# Side-chain replacements in a minibinder against a staphylococcal BRO-N domain-containing protein

The target was a BRO-N domain-containing protein from Staphylococcus.

Target sequence: MIKQIFNDKEIRFIEKEDEYWAVAGDVAKVLGYSHTPHMTRLLDESEKAVHNVVTVKGKQNAVIILEIGIYEAIWNSRRDEAQEF

Starting binder sequence: SEEELEEEVDRTVDKVENMSDEELDALLKRLGVSRRKRRRIAWAKRMIRAGLFSPAITALAITAFRLLVTRRLARLQ

Predicted structure:
């Protein structure tokens, strides 16, 4: 598990089946979503999965998204601004 | 080798800043990226160049691109 910090927000990246994935909740926080499913519901099913992530509290299931799906999430988070370009 | 892959990744990522939209599309097509995702990536590059992303979103986009390039170049061996 790879951890990256973006302006005091941590994103956990996971290598799974020869792909890089990010923990969806971490991405949602960076993008400003108040509720992670609002971000993930807009992504293709092939770009998301459930992964068991080890935390200080123990093992927890978390939604993960493919690194390529991060670009779709960014686009969707800024949809009105994207239409101006 | 892993060192050779990392060097190629670094070189590729460094070149993207100066690529035309056509050059970026050709690279992403060679890496197997779908048309919709290629459009999203090209858009993100334009937003970064225009200074319209926050630092956190800029860093996220760059990190995601580096990870994409790393994995996809490894597949082309």

Every structure and binding outcome below was predicted by computation, not measured.

## Round 1: Ile41 to Met

With Ile41 to Met in binder helix 3, the complex was predicted to be tighter than with the starting design. Both side chains lay against target Tyr71. Flexible, unbranched methionine may have fitted the ring better, although the contacts did not establish this. The variant became the parent sequence, the best design so far and the basis for further replacements.

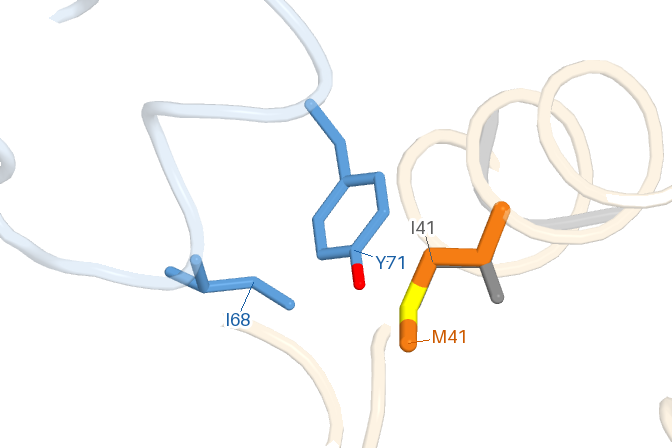
Ile41 to Met near target Ile68 and Tyr71, with the old side chain gray, the new one orange and target residues blue. In every panel, a dashed line is a polar contact in that particular model; the description keeps to bonds found in a majority of the models.

## Round 2: Val33 to Tyr, Ala44 to Leu, Leu52 to Val and Leu68 to Glu

The sequence containing these four replacements was predicted to bind far more loosely and was discarded. Binder Leu68 had rested against target Glu67 and Ile68, whereas glutamate placed a negative charge beside Glu67. Binder Lys37 also lost its salt bridges to target Glu47 and Glu72. Charge repulsion was a plausible cause, but no replacement was tested alone.

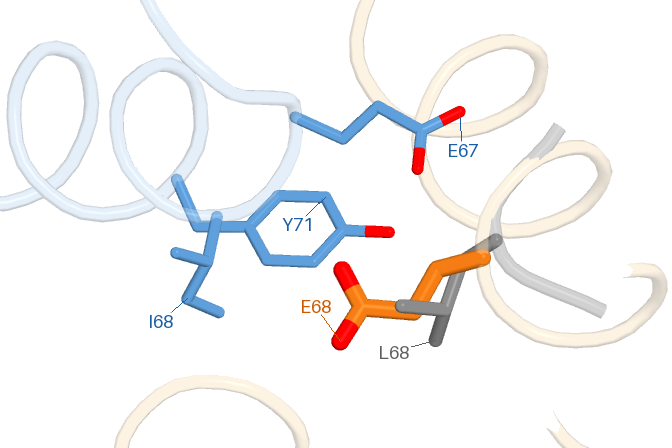
Leu68 to Glu beside target Glu67, Ile68 and Tyr71.

## Round 3: Leu67 to Ala

The Leu67 to Ala variant was computed to bind less tightly than the parent sequence. Leucine, in helix 4, had reached both Phe13 and Tyr20 of the target, while alanine reached only Tyr20. A methyl group was probably too small to cover this aromatic patch, and leucine was retained.

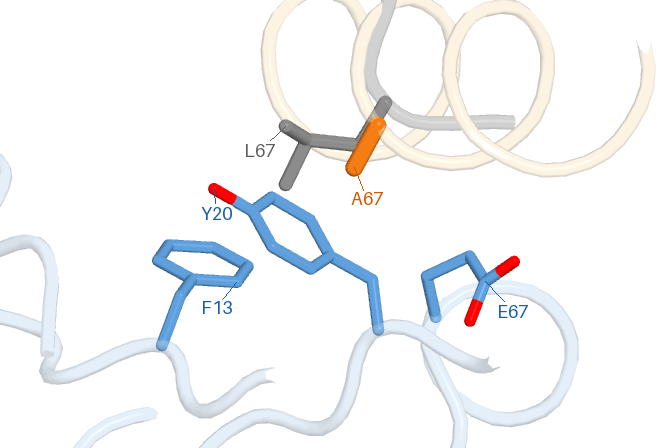
Leu67 to Ala with target Phe13, Tyr20 and Glu67.

## Round 4: Trp43 to Phe

On replacement of Trp43 with Phe in helix 3, predicted affinity increased. The smaller ring kept contact with target Trp75, Arg78 and Ala82, gave up Ile74, and added Glu81 and Phe85. Binder Arg39 and Arg46 also engaged target Phe85, with Arg39 hydrogen bonding to its backbone. Phenylalanine may have let this end of the target settle against helix 3, and it joined Met41 in the parent sequence.

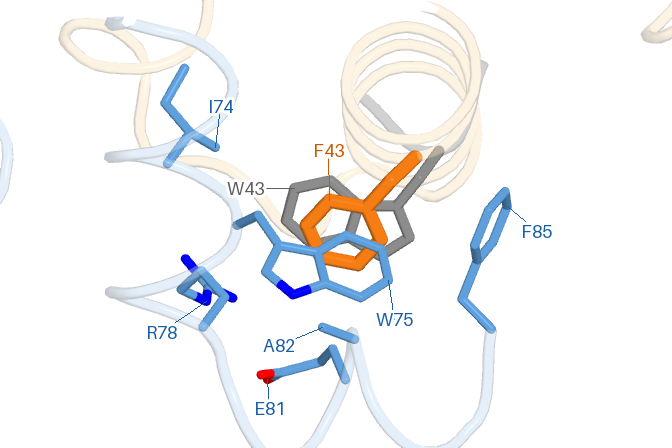
Trp43 to Phe among target Ile74, Trp75, Arg78, Glu81, Ala82 and Phe85.

## Round 5: Phe65 to Met

For Phe65 to Met in helix 4, the result was a loss of predicted binding. The residue's backbone still hydrogen bonded to target Tyr71, but binder Arg39 left target Phe85, and binder Leu68 lost a backbone hydrogen bond to target Glu67. The ring may have supported the interface indirectly, and it was kept.

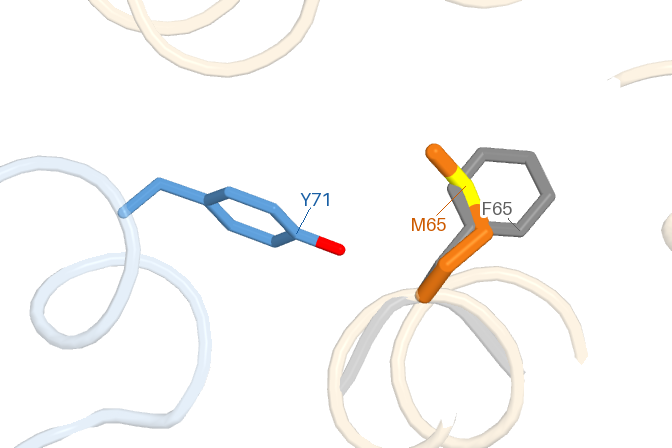
Phe65 to Met beside target Tyr71.

## Round 6: Ala59 to Gly

The Ala59 to Gly variant behaved in the model as roughly equivalent to the parent sequence. Alanine, in helix 4, had rested on target Phe6, which glycine only grazed. That methyl contact apparently contributed little. The parent sequence was left unchanged.

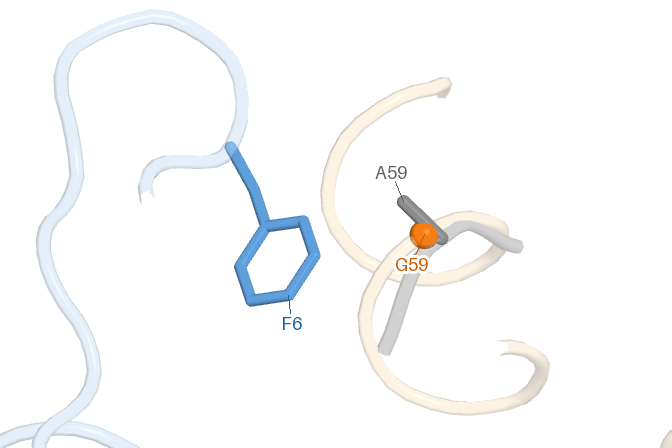
Ala59 to Gly beside target Phe6.

## Round 7: Lys37 to Val, Arg46 to Leu, Leu67 to Met and Leu68 to Lys

The binder bearing these four replacements formed a complex predicted to be looser, and none was adopted. Binder Lys68 gained a salt bridge to target Glu67, but Val37 could not preserve those to target Glu47 and Glu72. Binder Leu46 and Met67 kept their predecessors' partners. The lost charge pairs may have outweighed the new one, though the effects could not be separated.

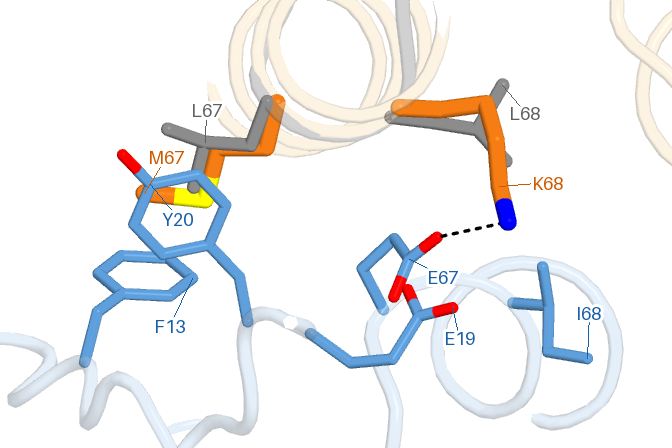
Leu68 to Lys and Leu67 to Met with target Phe13, Glu19, Tyr20, Glu67 and Ile68.

## Round 8: Met47 to Gln

The sequence containing Met47 to Gln was predicted to bind much more loosely. Methionine, in helix 3, had lain against target Arg78 and Glu81, whereas glutamine only brushed Arg78. Charged side chains have hydrocarbon stems, which probably suited a nonpolar neighbor better than an amide of similar length. Methionine stayed.

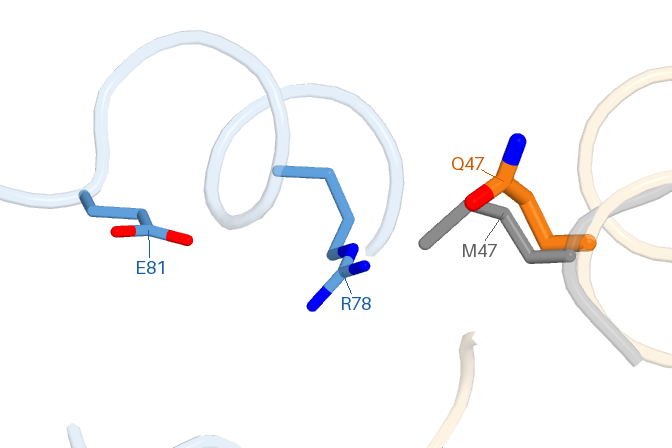
Met47 to Gln beside target Arg78 and Glu81.

## Round 9: Leu60 to Phe, Ala61 to Val, Ala64 to Ile and Arg75 to Pro

The variant with these four helix 4 replacements was computed to bind far less tightly and was rejected. It could not be placed reliably on the target, so its contacts were unknown. Binder Leu60 had nestled among target Phe6, Ile11, Val30, Leu31 and Ile70, and both alanines had met target Tyr71. Larger side chains may have crowded this face, and proline could not replace the salt bridges from binder Arg75 to target Asp18 and Glu19.

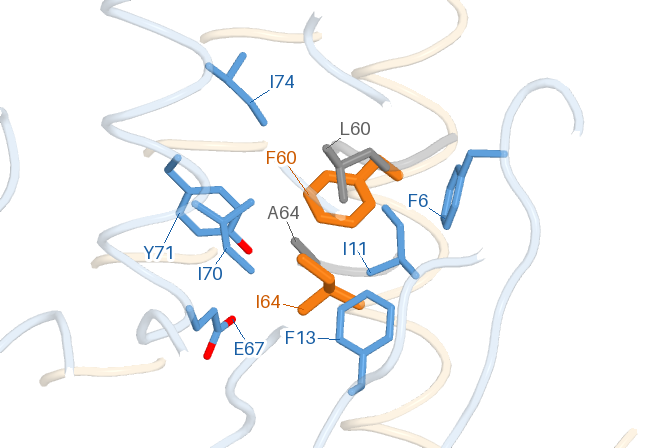
Leu60 to Phe and Ala64 to Ile with target Phe6, Ile11, Phe13, Glu67, Ile70, Tyr71 and Ile74.

## Round 10: Ala56 to Val

With Ala56 to Val in helix 4, expected affinity fell sharply. Alanine had touched target Phe6, and valine reached Asn7 and Val30 as well, yet binder Arg39 and Phe43 both lost target Phe85. The branched side chain may have shifted the binder, gaining local contacts at the expense of distant ones. Alanine was retained.

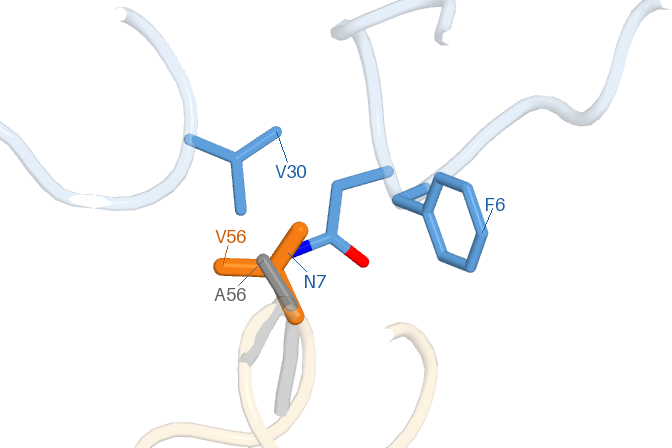
Ala56 to Val with target Phe6, Asn7 and Val30.

## Round 11: Leu60 to Tyr

For Leu60 to Tyr, the result was a large loss of predicted binding. No dependable arrangement of the complex emerged. The nonpolar target pocket that had held leucine probably could not accommodate a larger, rigid ring or satisfy its hydroxyl group. The parent sequence kept leucine.

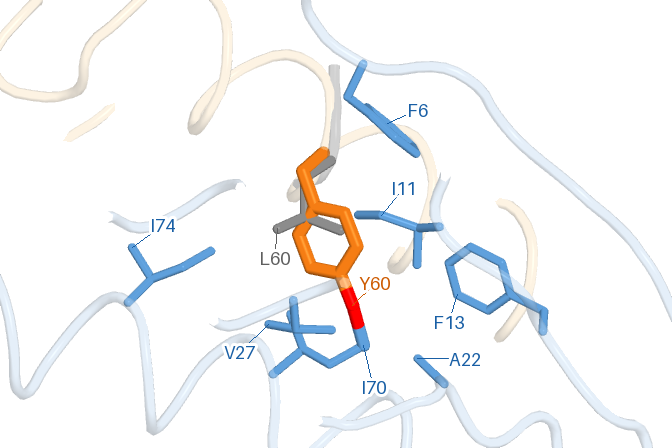
Leu60 to Tyr with target Phe6, Ile11, Phe13, Ala22, Val27, Ile70 and Ile74.

## Round 12: Phe43 to Ile

The Phe43 to Ile variant was modelled as a severely compromised binder and was dropped. Isoleucine retained target Trp75 and Ala82 but lost Arg78, Glu81 and Phe85. Together with round 4, this suggested that hydrophobicity alone was insufficient: a single flat ring suited the site better than either a double ring or a short, branched chain.

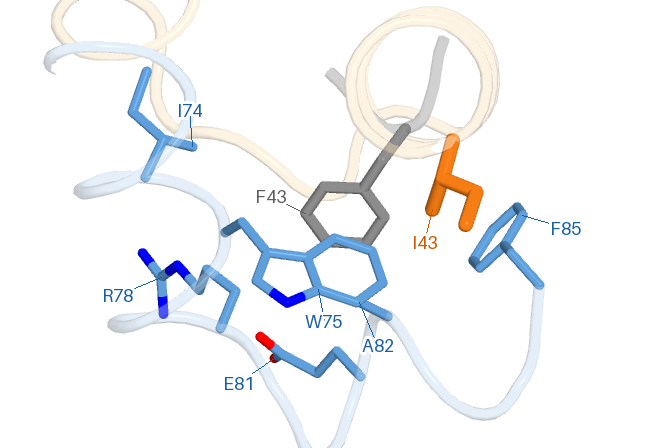
Phe43 to Ile among target Ile74, Trp75, Arg78, Glu81, Ala82 and Phe85.

## Round 13: Arg40 to Lys

With Arg40 to Lys in helix 3, the complex was predicted to be looser. Both residues lay against target Tyr71, Glu72 and Trp75 and formed a salt bridge with Glu72, so these contacts did not explain the difference. Arginine's flat guanidinium group may have sat better among the rings, and it was kept.

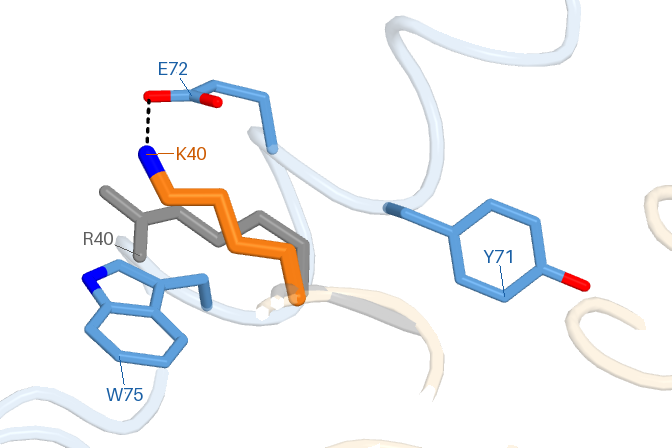
Arg40 to Lys with target Tyr71, Glu72 and Trp75.

## Round 14: Arg71 to Thr

The sequence containing Arg71 to Thr in helix 4 was predicted to bind about as tightly as before. Threonine still touched target Tyr20 but lacked arginine's salt bridges to target Glu15 and Asp18. Such pairs often contribute little where water competes for the charges, as may have happened here. The replacement was not carried forward.

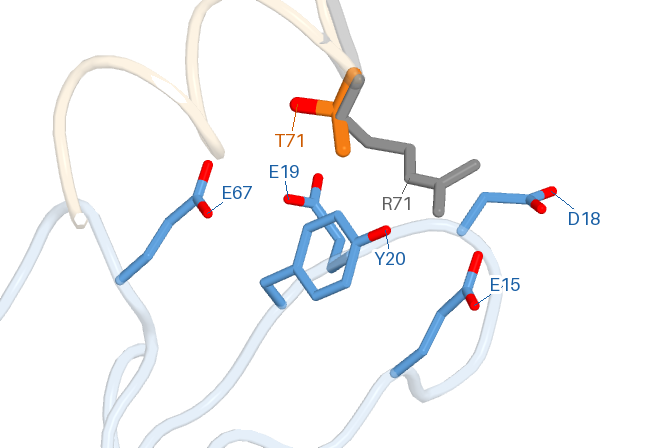
Arg71 to Thr with target Glu15, Asp18, Glu19, Tyr20 and Glu67.

## Round 15: Phe43 to Arg, Phe53 to Trp, Leu60 to Ala and Leu67 to Pro

The variant combining these replacements was computed to bind far less tightly and was set aside. Its position on the target was too uncertain to assign contacts. Ala60 could have left the target's nonpolar pocket empty, Pro67 could have disrupted helix 4, and Arg43 removed a favorable ring. Neither their effects nor that of the larger loop residue Trp53 could be isolated.

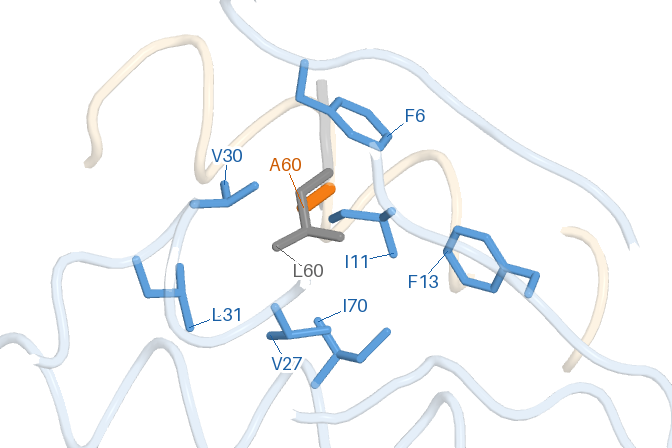
Leu60 to Ala with target Phe6, Ile11, Phe13, Val27, Val30, Leu31 and Ile70.

## Round 16: Arg40 to Ile, Phe53 to Ile, Ala59 to Val and Leu67 to Phe

When these four replacements were made, predicted affinity dropped steeply, and the parent sequence stood. Binder Ile40 kept arginine's neighbors but lost the salt bridge to target Glu72. In the binder loop, Phe53 had covered target Ile74 and Arg78, whereas Ile53 scarcely reached Ile74. Binder Val59 still met target Phe6, and Phe67 added target Ile2. The losses at positions 40 and 53 were plausible, unproven causes.

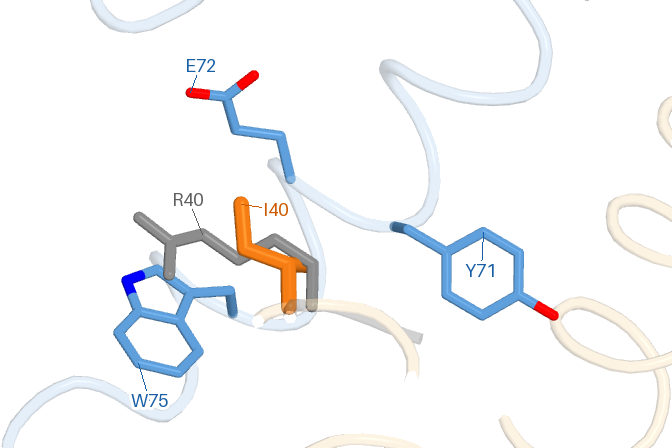
Arg40 to Ile with target Tyr71, Glu72 and Trp75.

## Round 17: Thr12 to Ile, Lys45 to Phe, Ala59 to Gly and Thr63 to Trp

For these four replacements together, the result was a gain in predicted binding, and all were adopted. Binder Lys45 in helix 3 had made no lasting target contact, whereas phenylalanine met target Tyr71. In helix 4, Trp63 kept threonine's contacts with target Phe6 and Phe13 and added Gln4. Binder position 12, in helix 1, had no persistent target contact before or after, and Gly59 had been neutral alone in round 6. The added aromatic surface was a reasonable explanation, but no single replacement could be credited.

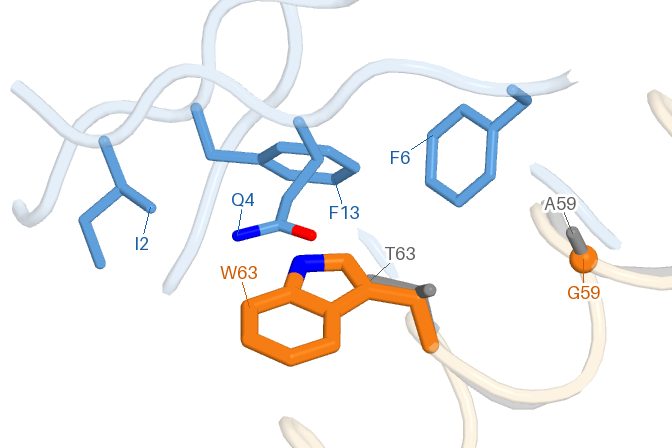
Thr63 to Trp and Ala59 to Gly with target Ile2, Gln4, Phe6 and Phe13.

## The resulting design

The best design came from round 17 and was predicted to bind far better than the start. It carried Thr12 to Ile, Ile41 to Met, Trp43 to Phe, Lys45 to Phe, Ala59 to Gly and Thr63 to Trp, and its interface was modelled with confidence.

Final binder sequence: SEEELEEEVDRIVDKVENMSDEELDALLKRLGVSRRKRRRMAFAFRMIRAGLFSPAITGLAIWAFRLLVTRRLARLQ

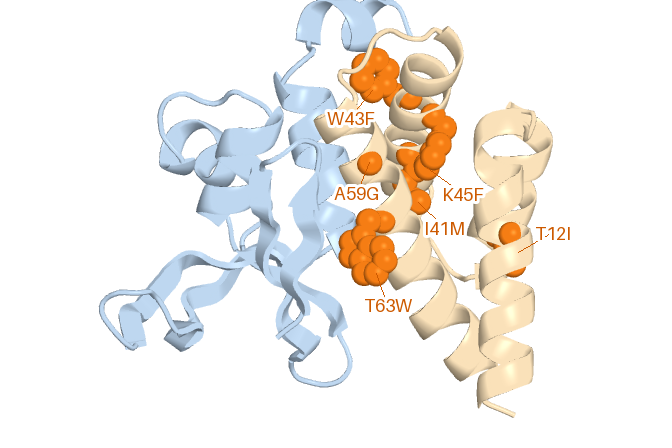
The whole final complex, with the target pale blue, the binder pale orange and side chains that differ from the start as orange spheres.

## What the target wanted from a binder

In binder helix 3, the predictions favored phenylalanine at 43 against target Trp75 and Phe85, methionine at 41 against target Tyr71, and methionine at 47 beside target Glu81. Arginine was preferred to lysine at 40, opposite target Glu72. Lysine at 37 also appeared useful, although it was replaced only in combination.

In binder helix 4, they favored leucine at 60 for the nonpolar pocket, leucine at 67 across target Phe13 and Tyr20, a small alanine at 56, and phenylalanine at 65. Aromatic residues at binder positions 45 and 63 were favored as part of a group, while 59 tolerated glycine and 71 tolerated threonine.

The predictions argued against extra bulk at binder positions 56 and 60, a polar amide at 47, and shortened side chains at 43 and 67. Less directly, they disfavored a negative charge facing target Glu67 and proline within helix 4.